# Mutating a Nanobody Against an HPr Phosphocarrier Protein

The target was an HPr family phosphocarrier protein from Lachnospiraceae.

Target sequence: MERFYHKIQSGVGLHARPASMLVQQTQKYDSRISIEYGSKFVNAKSIMSVFSLAAGQGAEICIVIEGNDEKKAAEELKEFCHKNI

Starting nanobody, numbered sequentially along its chain: EVQLVESGGGLVQAGGSLRLSCAASGSTSNTYIMGWYRQAPGKQRVVVASISRGGLTVYSNSVKGRFTISRDNAKNTVYLQMNSLKPEDTAVYYCWLLTGAFTEYWGQGTQVTVSS

In silico complex, binder last:
């Protein structure tokens, strides 16, 4: 299991294009990928689930990755989040 | 290529209702998610509501219980029924569409003004 935190920089938060880009990226991996924010824990490969987080600019989210490619997914997702969200 | 055309905006008194429509035309066979965003003067564009092809909905907390999003997949049209309108709902409302290939499209916006 891999975990990392990210602070959202996007003004719209995890909605619209930032959310769709994240979901598209997470769908590249076989691992189960989840986002934890507040008391919510959602499937990061489902855009409607990501929308339901209501995570705005400045929110600190936790990405949780579990599966065969979890180390590669965590490394690439960490860089992706830093550059894009 | 997809074009989005919003309609139904206007001026309404507080407590009133409006129904927004957004028709998608062009290459609409791969429509995945449609939604409404709004931008008040001097503020950032924020989500109002989203709806999947299968009818799953998400609302912002500020509009829950007052606004209803719906869609007609045959017409490629999304609606926003806005009830119990408040002056704080005054904004330009934008239609948003995401394709299954994760390409997004925006409408040009329709003004909603709620007078006290």
């Amino acid at each position: 299991m891999e975990r990392f935190y990210h602070k959202i920089q996007s003004g719209v938060g995890l909605h619209a294009r930032p959310a769709s880009m994240l979901v598209q990226q997470t769908q590249k991996y076989d691992s189960r990928i989840s986002i934890e924010y507040g008391s919510k824990f959602v499937n990061a490969k489902s855009i409607m689930s990501v929308f339901s987080l209501a995570a705005g600019q400045g929110a600190e989210i936790c990405i949780v990755i579990e599966g065969n490619d979890e180390k590669k997914a965590a490394e690439e997702l960490k860089e992706f989040c830093h550059k894009n969200i | 290529e997809v074009q989005l055309v919003e309609s139904g905006g206007g001026l309404v008194q507080a407590g009133g209702s409006l129904r927004l429509s957004c028709a998608a035309s062009g290459s609409t066979s791969n429509t995945y998610i449609m939604g409404w965003y709004r931008q008040a003067p001097g503020k950032q564009r924020v989500v109002v509501a989203s709806i999947s092809r299968g009818g799953l909905t998400v609302y912002s907390n500020s509009v829950k219980g007052r606004f209803t999003i719906s869609r007609d997949n045959a017409k490629n049209t999304v609606y926003l029924q806005m009830n119990s309108l408040k002056p704080e709902d005054t904004a330009v409302y934008y239609c948003w569409l995401l394709t299954g290939a994760f390409t997004e499209y925006w409408g040009q916006g329709t003004q909603v003004t709620v007078s006290s």

Every structure and outcome below reflects how a prediction model saw the interface, and none was measured in a laboratory.

## 1. I33W

The first mutation put tryptophan in place of the nanobody's I33, a CDR1 residue that rested against target I47 and M48. Predicted affinity fell sharply, and the starting design was kept. The mutant could not be placed on the target with confidence. Tryptophan is hydrophobic like these neighbours, so its bulk was the likelier problem.

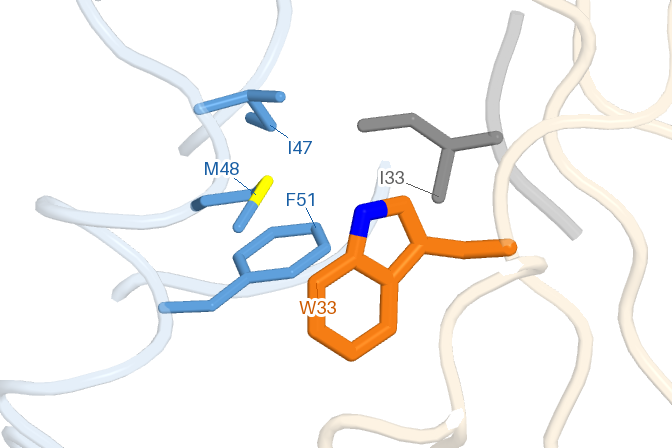
I33W near target I47, M48 and F51, with the old side chain in gray, the new one in orange and target residues in blue. Here and below, any dashes link polar atoms that lie close in one sampled model; only those that persist from model to model count as bonds in the text.

## 2. S52Q

In CDR2, the nanobody's S52 touched target M48 and was changed to glutamine. This was expected to reduce affinity greatly, so serine stayed. No reliable binding arrangement emerged. Both side chains are polar and uncharged, which suggested that glutamine was too long for the space beside M48.

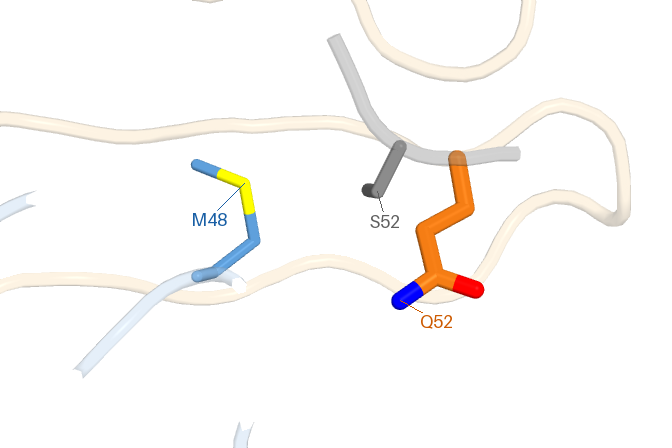
S52Q beside target M48.

## 3. Y32H and S52Y

This mutant paired histidine at nanobody Y32, which lay against target I47, with tyrosine at nanobody S52, next to target M48. Predicted affinity dropped far below that of the starting design, and neither mutation was kept. The modelled complex was too uncertain to read contacts from. Tyrosine may have crowded M48, or histidine may have covered I47 less well, but their effects could not be separated.

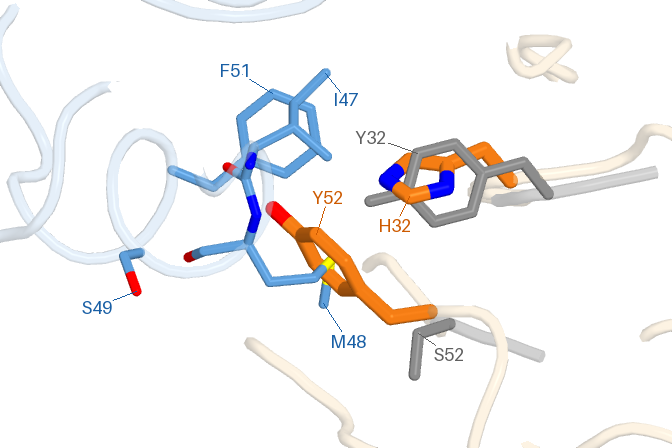
S52Y and Y32H laid onto the earlier design's pose, with target I47, M48, S49 and F51.

## 4. S52R

The nanobody's S52, in contact with target M48, was next replaced by arginine. The result was a steep fall in predicted affinity, and the starting design remained the best so far. The model found no convincing way to seat this mutant. Glutamine, tyrosine and arginine differ in chemistry but are all much larger than serine, pointing to a shortage of room here.

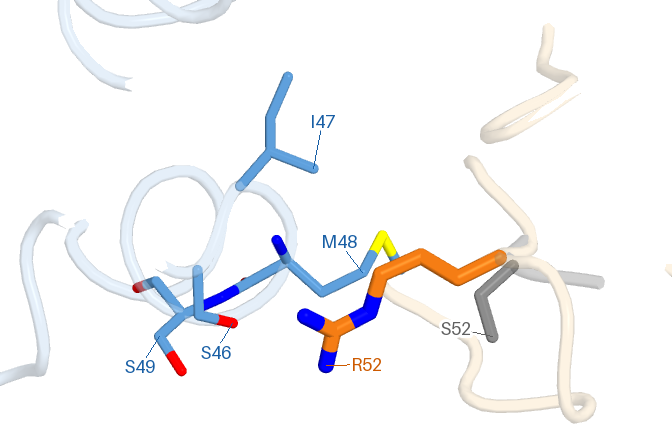
S52R superimposed on the earlier design's pose, near target S46, I47, M48 and S49.

## 5. G100K

G100, in the nanobody's CDR3, had no consistent contact with the target and was mutated to lysine. Predicted affinity rose, and G100K was carried forward.

The lysine found no lasting partner either, although the nanobody's framework residue Y37 gained a contact with target V12. Replacing a flexible glycine may have restricted the loop and adjusted how the nanobody sat, but the contacts did not establish a cause.

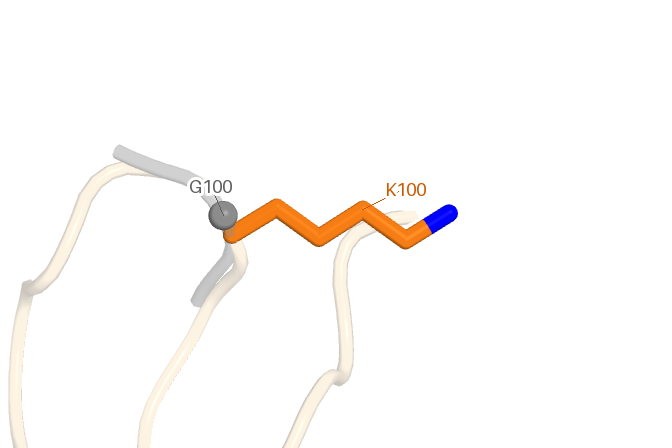
G100K, with no target residue near enough to be drawn.

## 6. F102L

In the best design so far, CDR3 residue F102 lay across target S20, V23 and Q24, along a helix. Exchanging it for leucine was expected to reduce affinity substantially, and phenylalanine was retained.

L102 reached only Q24. Elsewhere, nanobody I33 picked up target F51, while Y37 lost target V12. The broad aromatic ring apparently spanned a stretch of helix that the smaller leucine could not cover, even though both are hydrophobic.

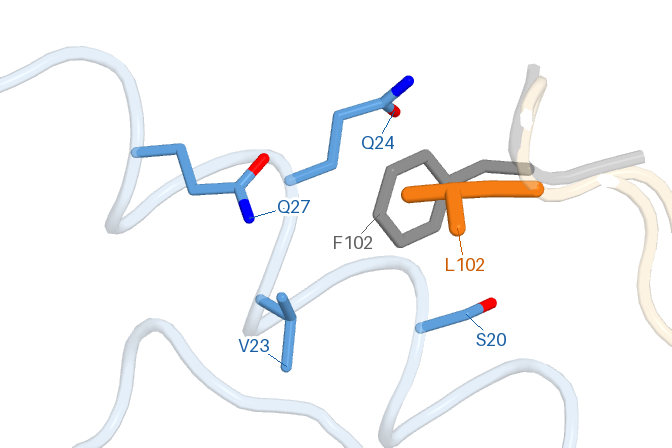
F102L with target S20, V23, Q24 and Q27.

## 7. I51T

The nanobody's I51, in CDR2, only grazed target M48 and was changed to threonine. Predicted affinity was essentially unchanged, and the mutation was not adopted. T51 remained at the fringe of M48. This side chain probably contributed too little to the interface for its size or polarity to matter.

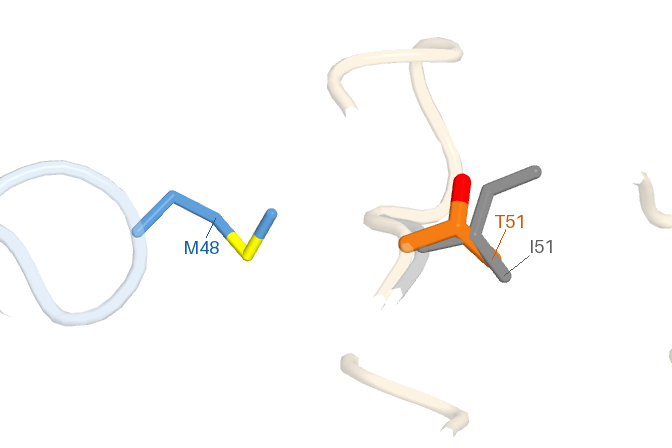
I51T near target M48.

## 8. S50T

Next door, nanobody S50 sat against target M48 and F51. Mutating it to threonine added a methyl group while keeping a hydroxyl. Predicted affinity fell a long way, leaving the best design so far as it was.

T50 still touched F51 but no longer M48, and nanobody V58 lost its contact with the target's S52. One possibility was that fitting in the methyl turned the hydroxyl unfavorably toward this hydrophobic patch and shifted CDR2.

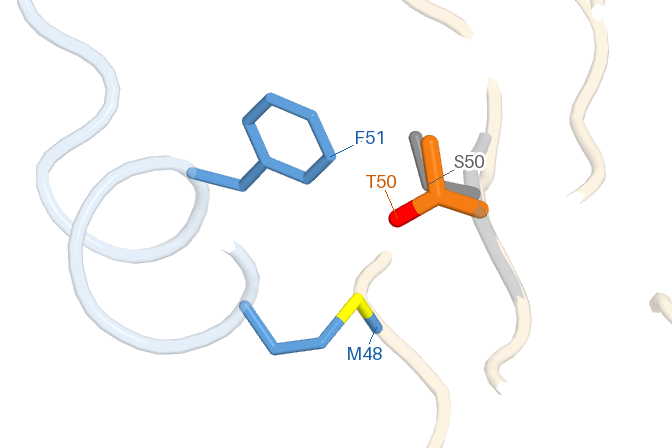
S50T alongside target M48 and F51.

## 9. I33F and L98Y

Aromatic rings were introduced together at nanobody I33, which touched target I47 and M48, and at CDR3 residue L98, which touched target S20. The pair was expected to reduce affinity severely and was discarded.

The prediction gave no dependable placement. Crowding by phenylalanine would agree with the result for I33W, but tyrosine might also have fitted poorly near S20, so neither mutation could be singled out.

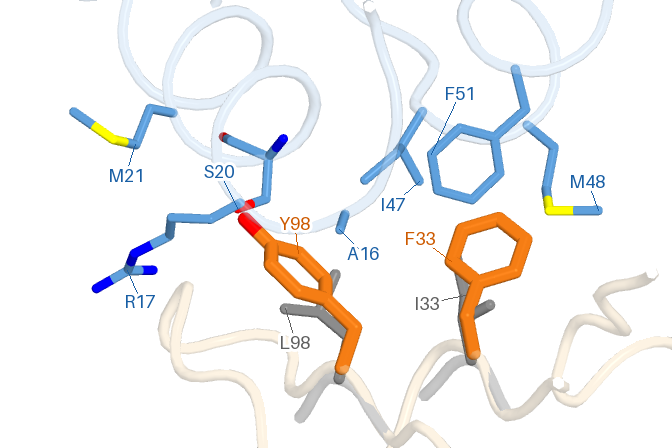
I33F and L98Y overlaid on the earlier design's pose, with target residues including S20, I47, M48 and F51.

## 10. E104D

The nanobody's E104, in CDR3, leaned against target R17. Aspartate preserved its negative charge on a side chain one carbon shorter. This mutation was expected to enhance affinity, and it joined G100K in the best design so far.

D104 kept the contact with R17 and also formed a salt bridge to it. The shorter, less flexible side chain probably held its carboxylate in a better position to meet the arginine's positive charge.

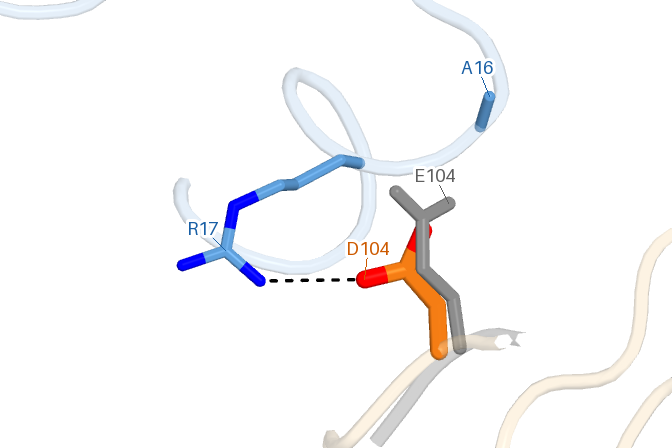
E104D with target A16 and R17.

## 11. L98M

Nanobody L98, which contacted target S20, became methionine, a similarly hydrophobic but unbranched residue. A large fall in predicted affinity followed, so leucine stayed.

M98 touched target A16 as well as S20, and nanobody I33 gained target F51. However, nanobody Y37, S50 and D104 lost their packing against target V12, M48 and R17, respectively. Methionine's longer reach may have nudged the nanobody out of position, so that a local gain came at the expense of the wider interface.

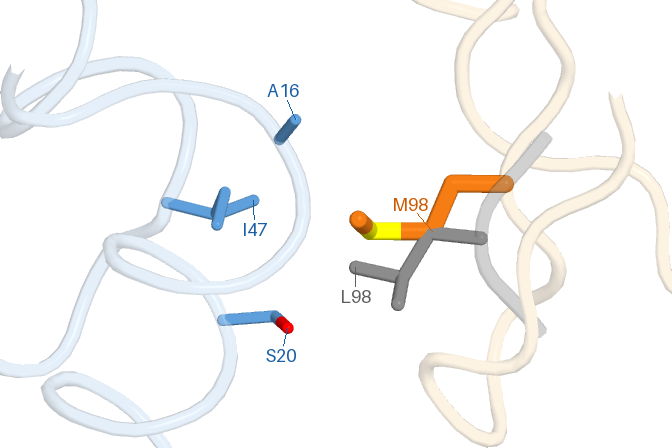
L98M among target A16, S20 and I47.

## 12. I33W

Tryptophan was tried again at nanobody I33, still in contact with target I47 and M48, now in the design carrying G100K and E104D. Predicted affinity fell heavily, and the mutant was set aside. As before, its position on the target was uncertain. The CDR3 mutations had seemingly made no extra room for a large ring in CDR1.

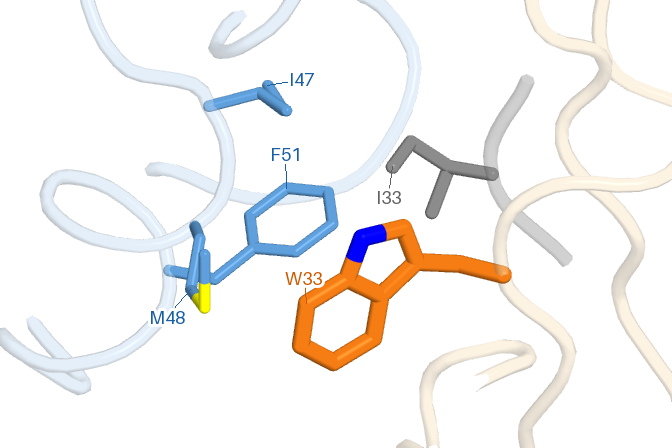
I33W next to target I47, M48 and F51.

## 13. L98R

Arginine replaced the nanobody's L98, bringing a positive charge to the contact with target S20. The mutation was expected to reduce affinity by a wide margin and was dropped.

No trustworthy complex was predicted. A long, charged side chain was probably hard to accommodate here, particularly with the target's own R17 nearby. Taken with L98M, this suggested that leucine's shape mattered as well as its nonpolar character.

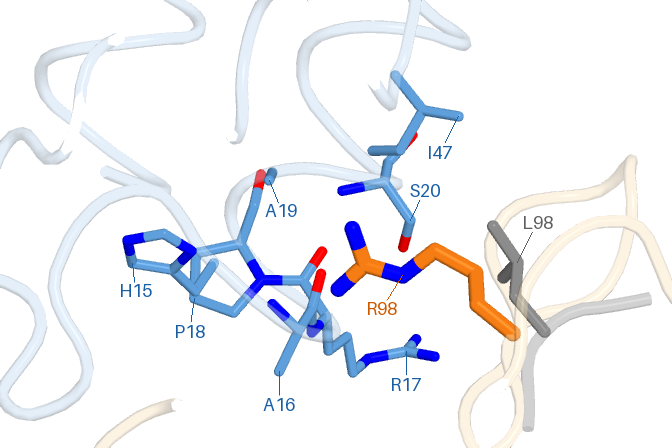
L98R laid onto the earlier design's pose, with target H15 through S20 and I47.

## 14. A101L

A101, in the nanobody's CDR3, made only glancing contact with target Q24 and was enlarged to leucine. Predicted affinity held about level, and alanine was kept. Leucine did no more than brush Q24 either. The added carbons probably pointed toward solvent, where they had nothing to pack against.

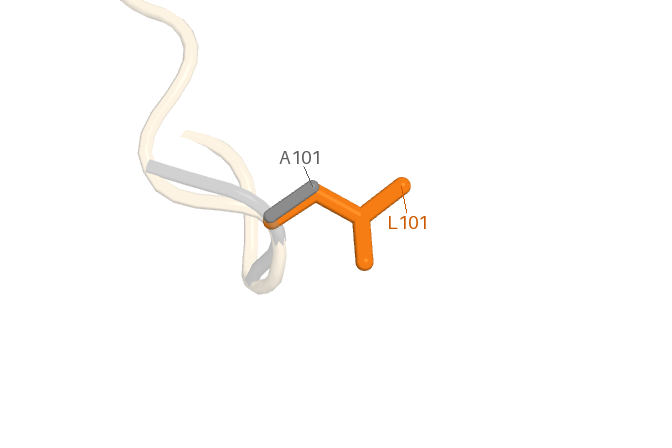
A101L, with no target residue within drawing range.

## 15. I51G

Mutating nanobody I51 to glycine removed the side chain from a residue that just skimmed target M48. There was no appreciable change in predicted affinity, and the best design so far kept isoleucine. The marginal contact persisted with G51. Like I51T, this implied that the side chain did little for the modelled interface, though it could still matter for the nanobody's own folding.

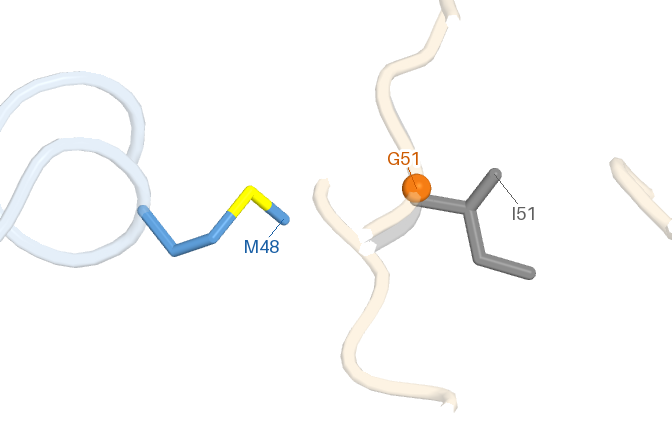
I51G beside target M48.

## 16. S52P and L98S

This mutant combined proline at nanobody S52, against target M48, with serine at nanobody L98, against target S20. Predicted affinity plunged, and both mutations were left behind.

The model could not settle on a credible complex. Proline is small but constrains the backbone and may have distorted CDR2, while serine would have given up much of leucine's nonpolar surface. Either or both could have been responsible.

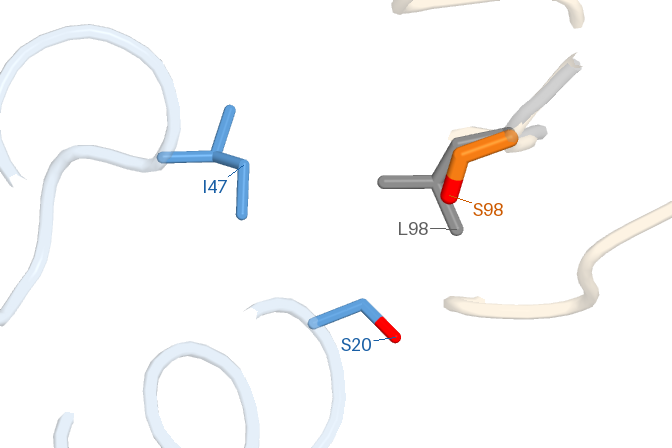
L98S superimposed on the earlier design's pose, near target S20 and I47.

## 17. D104G

The nanobody's D104, which lay against target R17 and formed a salt bridge with it, was changed to glycine. This was expected to reduce affinity drastically, so aspartate remained.

The mutant had no well-defined position on the target. Glycine removed the charged partner for R17 and may also have loosened CDR3. The comparison of glutamate, aspartate and glycine suggested that a well-placed carboxylate was valuable here.

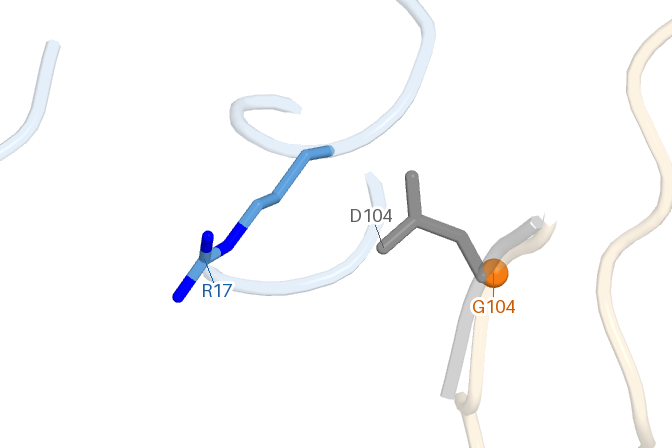
D104G with target R17.

## 18. S50V and L56Q

In the nanobody's CDR2, valine replaced S50, which touched target M48 and F51, and glutamine replaced L56, which also touched M48. Predicted affinity rose, and both mutations were kept.

V50 held on to M48 and F51, and Q56 stayed against M48, while nanobody V58 lost its M48 contact. Valine resembles threonine in shape but has a methyl in place of the hydroxyl, so it may have suited this hydrophobic patch where threonine did not. Glutamine could have kept its carbons against M48 while exposing its amide to water. Neither mutation was tested alone, so the gain belonged to the pair.

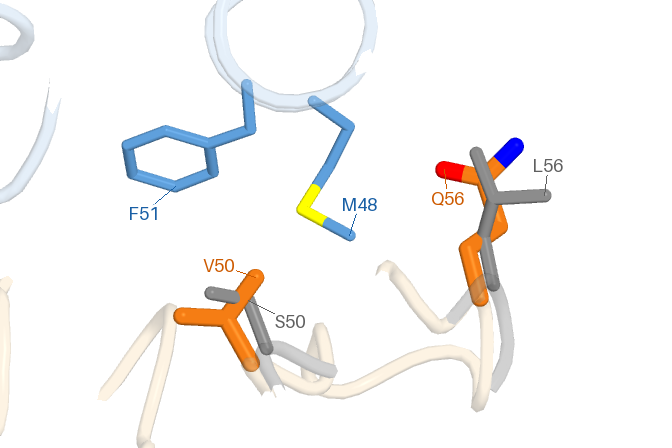
S50V and L56Q with target M48 and F51.

## What this target wants from a binder

The best design overall carried S50V, L56Q, G100K and E104D. Its interface was modelled with confidence, and its predicted affinity was far above that of the starting nanobody.

Final sequence: EVQLVESGGGLVQAGGSLRLSCAASGSTSNTYIMGWYRQAPGKQRVVVAVISRGGQTVYSNSVKGRFTISRDNAKNTVYLQMNSLKPEDTAVYYCWLLTKAFTDYWGQGTQVTVSS

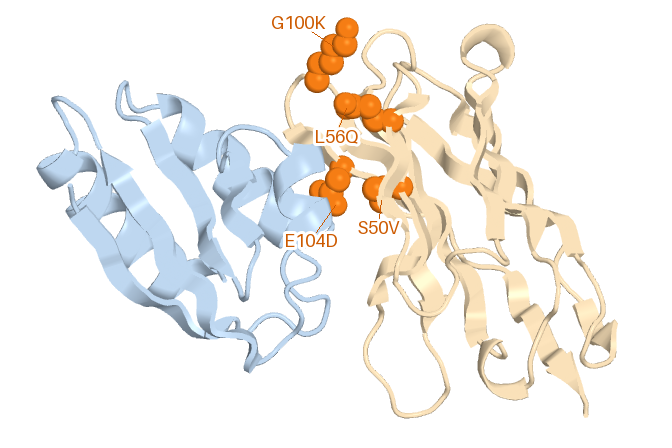
The whole final complex, with the target in pale blue, the nanobody in pale orange and the side chains that differ from the start as orange spheres.

The predictions favored a close fit around the target's hydrophobic I47, M48 and F51. The nanobody covered this patch with Y32, I33, V50, S52, Q56, V58 and W96. Isoleucine was preferred at position 33 and a small serine at 52, while valine at 50 was favored together with glutamine at 56.

Along the target helix bearing R17, S20, V23 and Q24, the predictions favored a short acidic side chain at nanobody position 104, a branched leucine at 98 and an aromatic ring at 102. Lysine was preferred to glycine at 100 despite having no steady target partner. Framework residues Y37, Q44, V47 and W106 met the target loop containing G11, V12, H15 and A16, with Y37 hydrogen bonding to the backbone of A16. They were never mutated, so their importance remained untested.

The predictions argued against bulky replacements at nanobody positions 33 and 52, threonine at 50, longer side chains at 98, and removing the ring at 102 or the acidic side chain at 104. Mutations at the peripheral positions 51 and 101 made little difference to predicted affinity.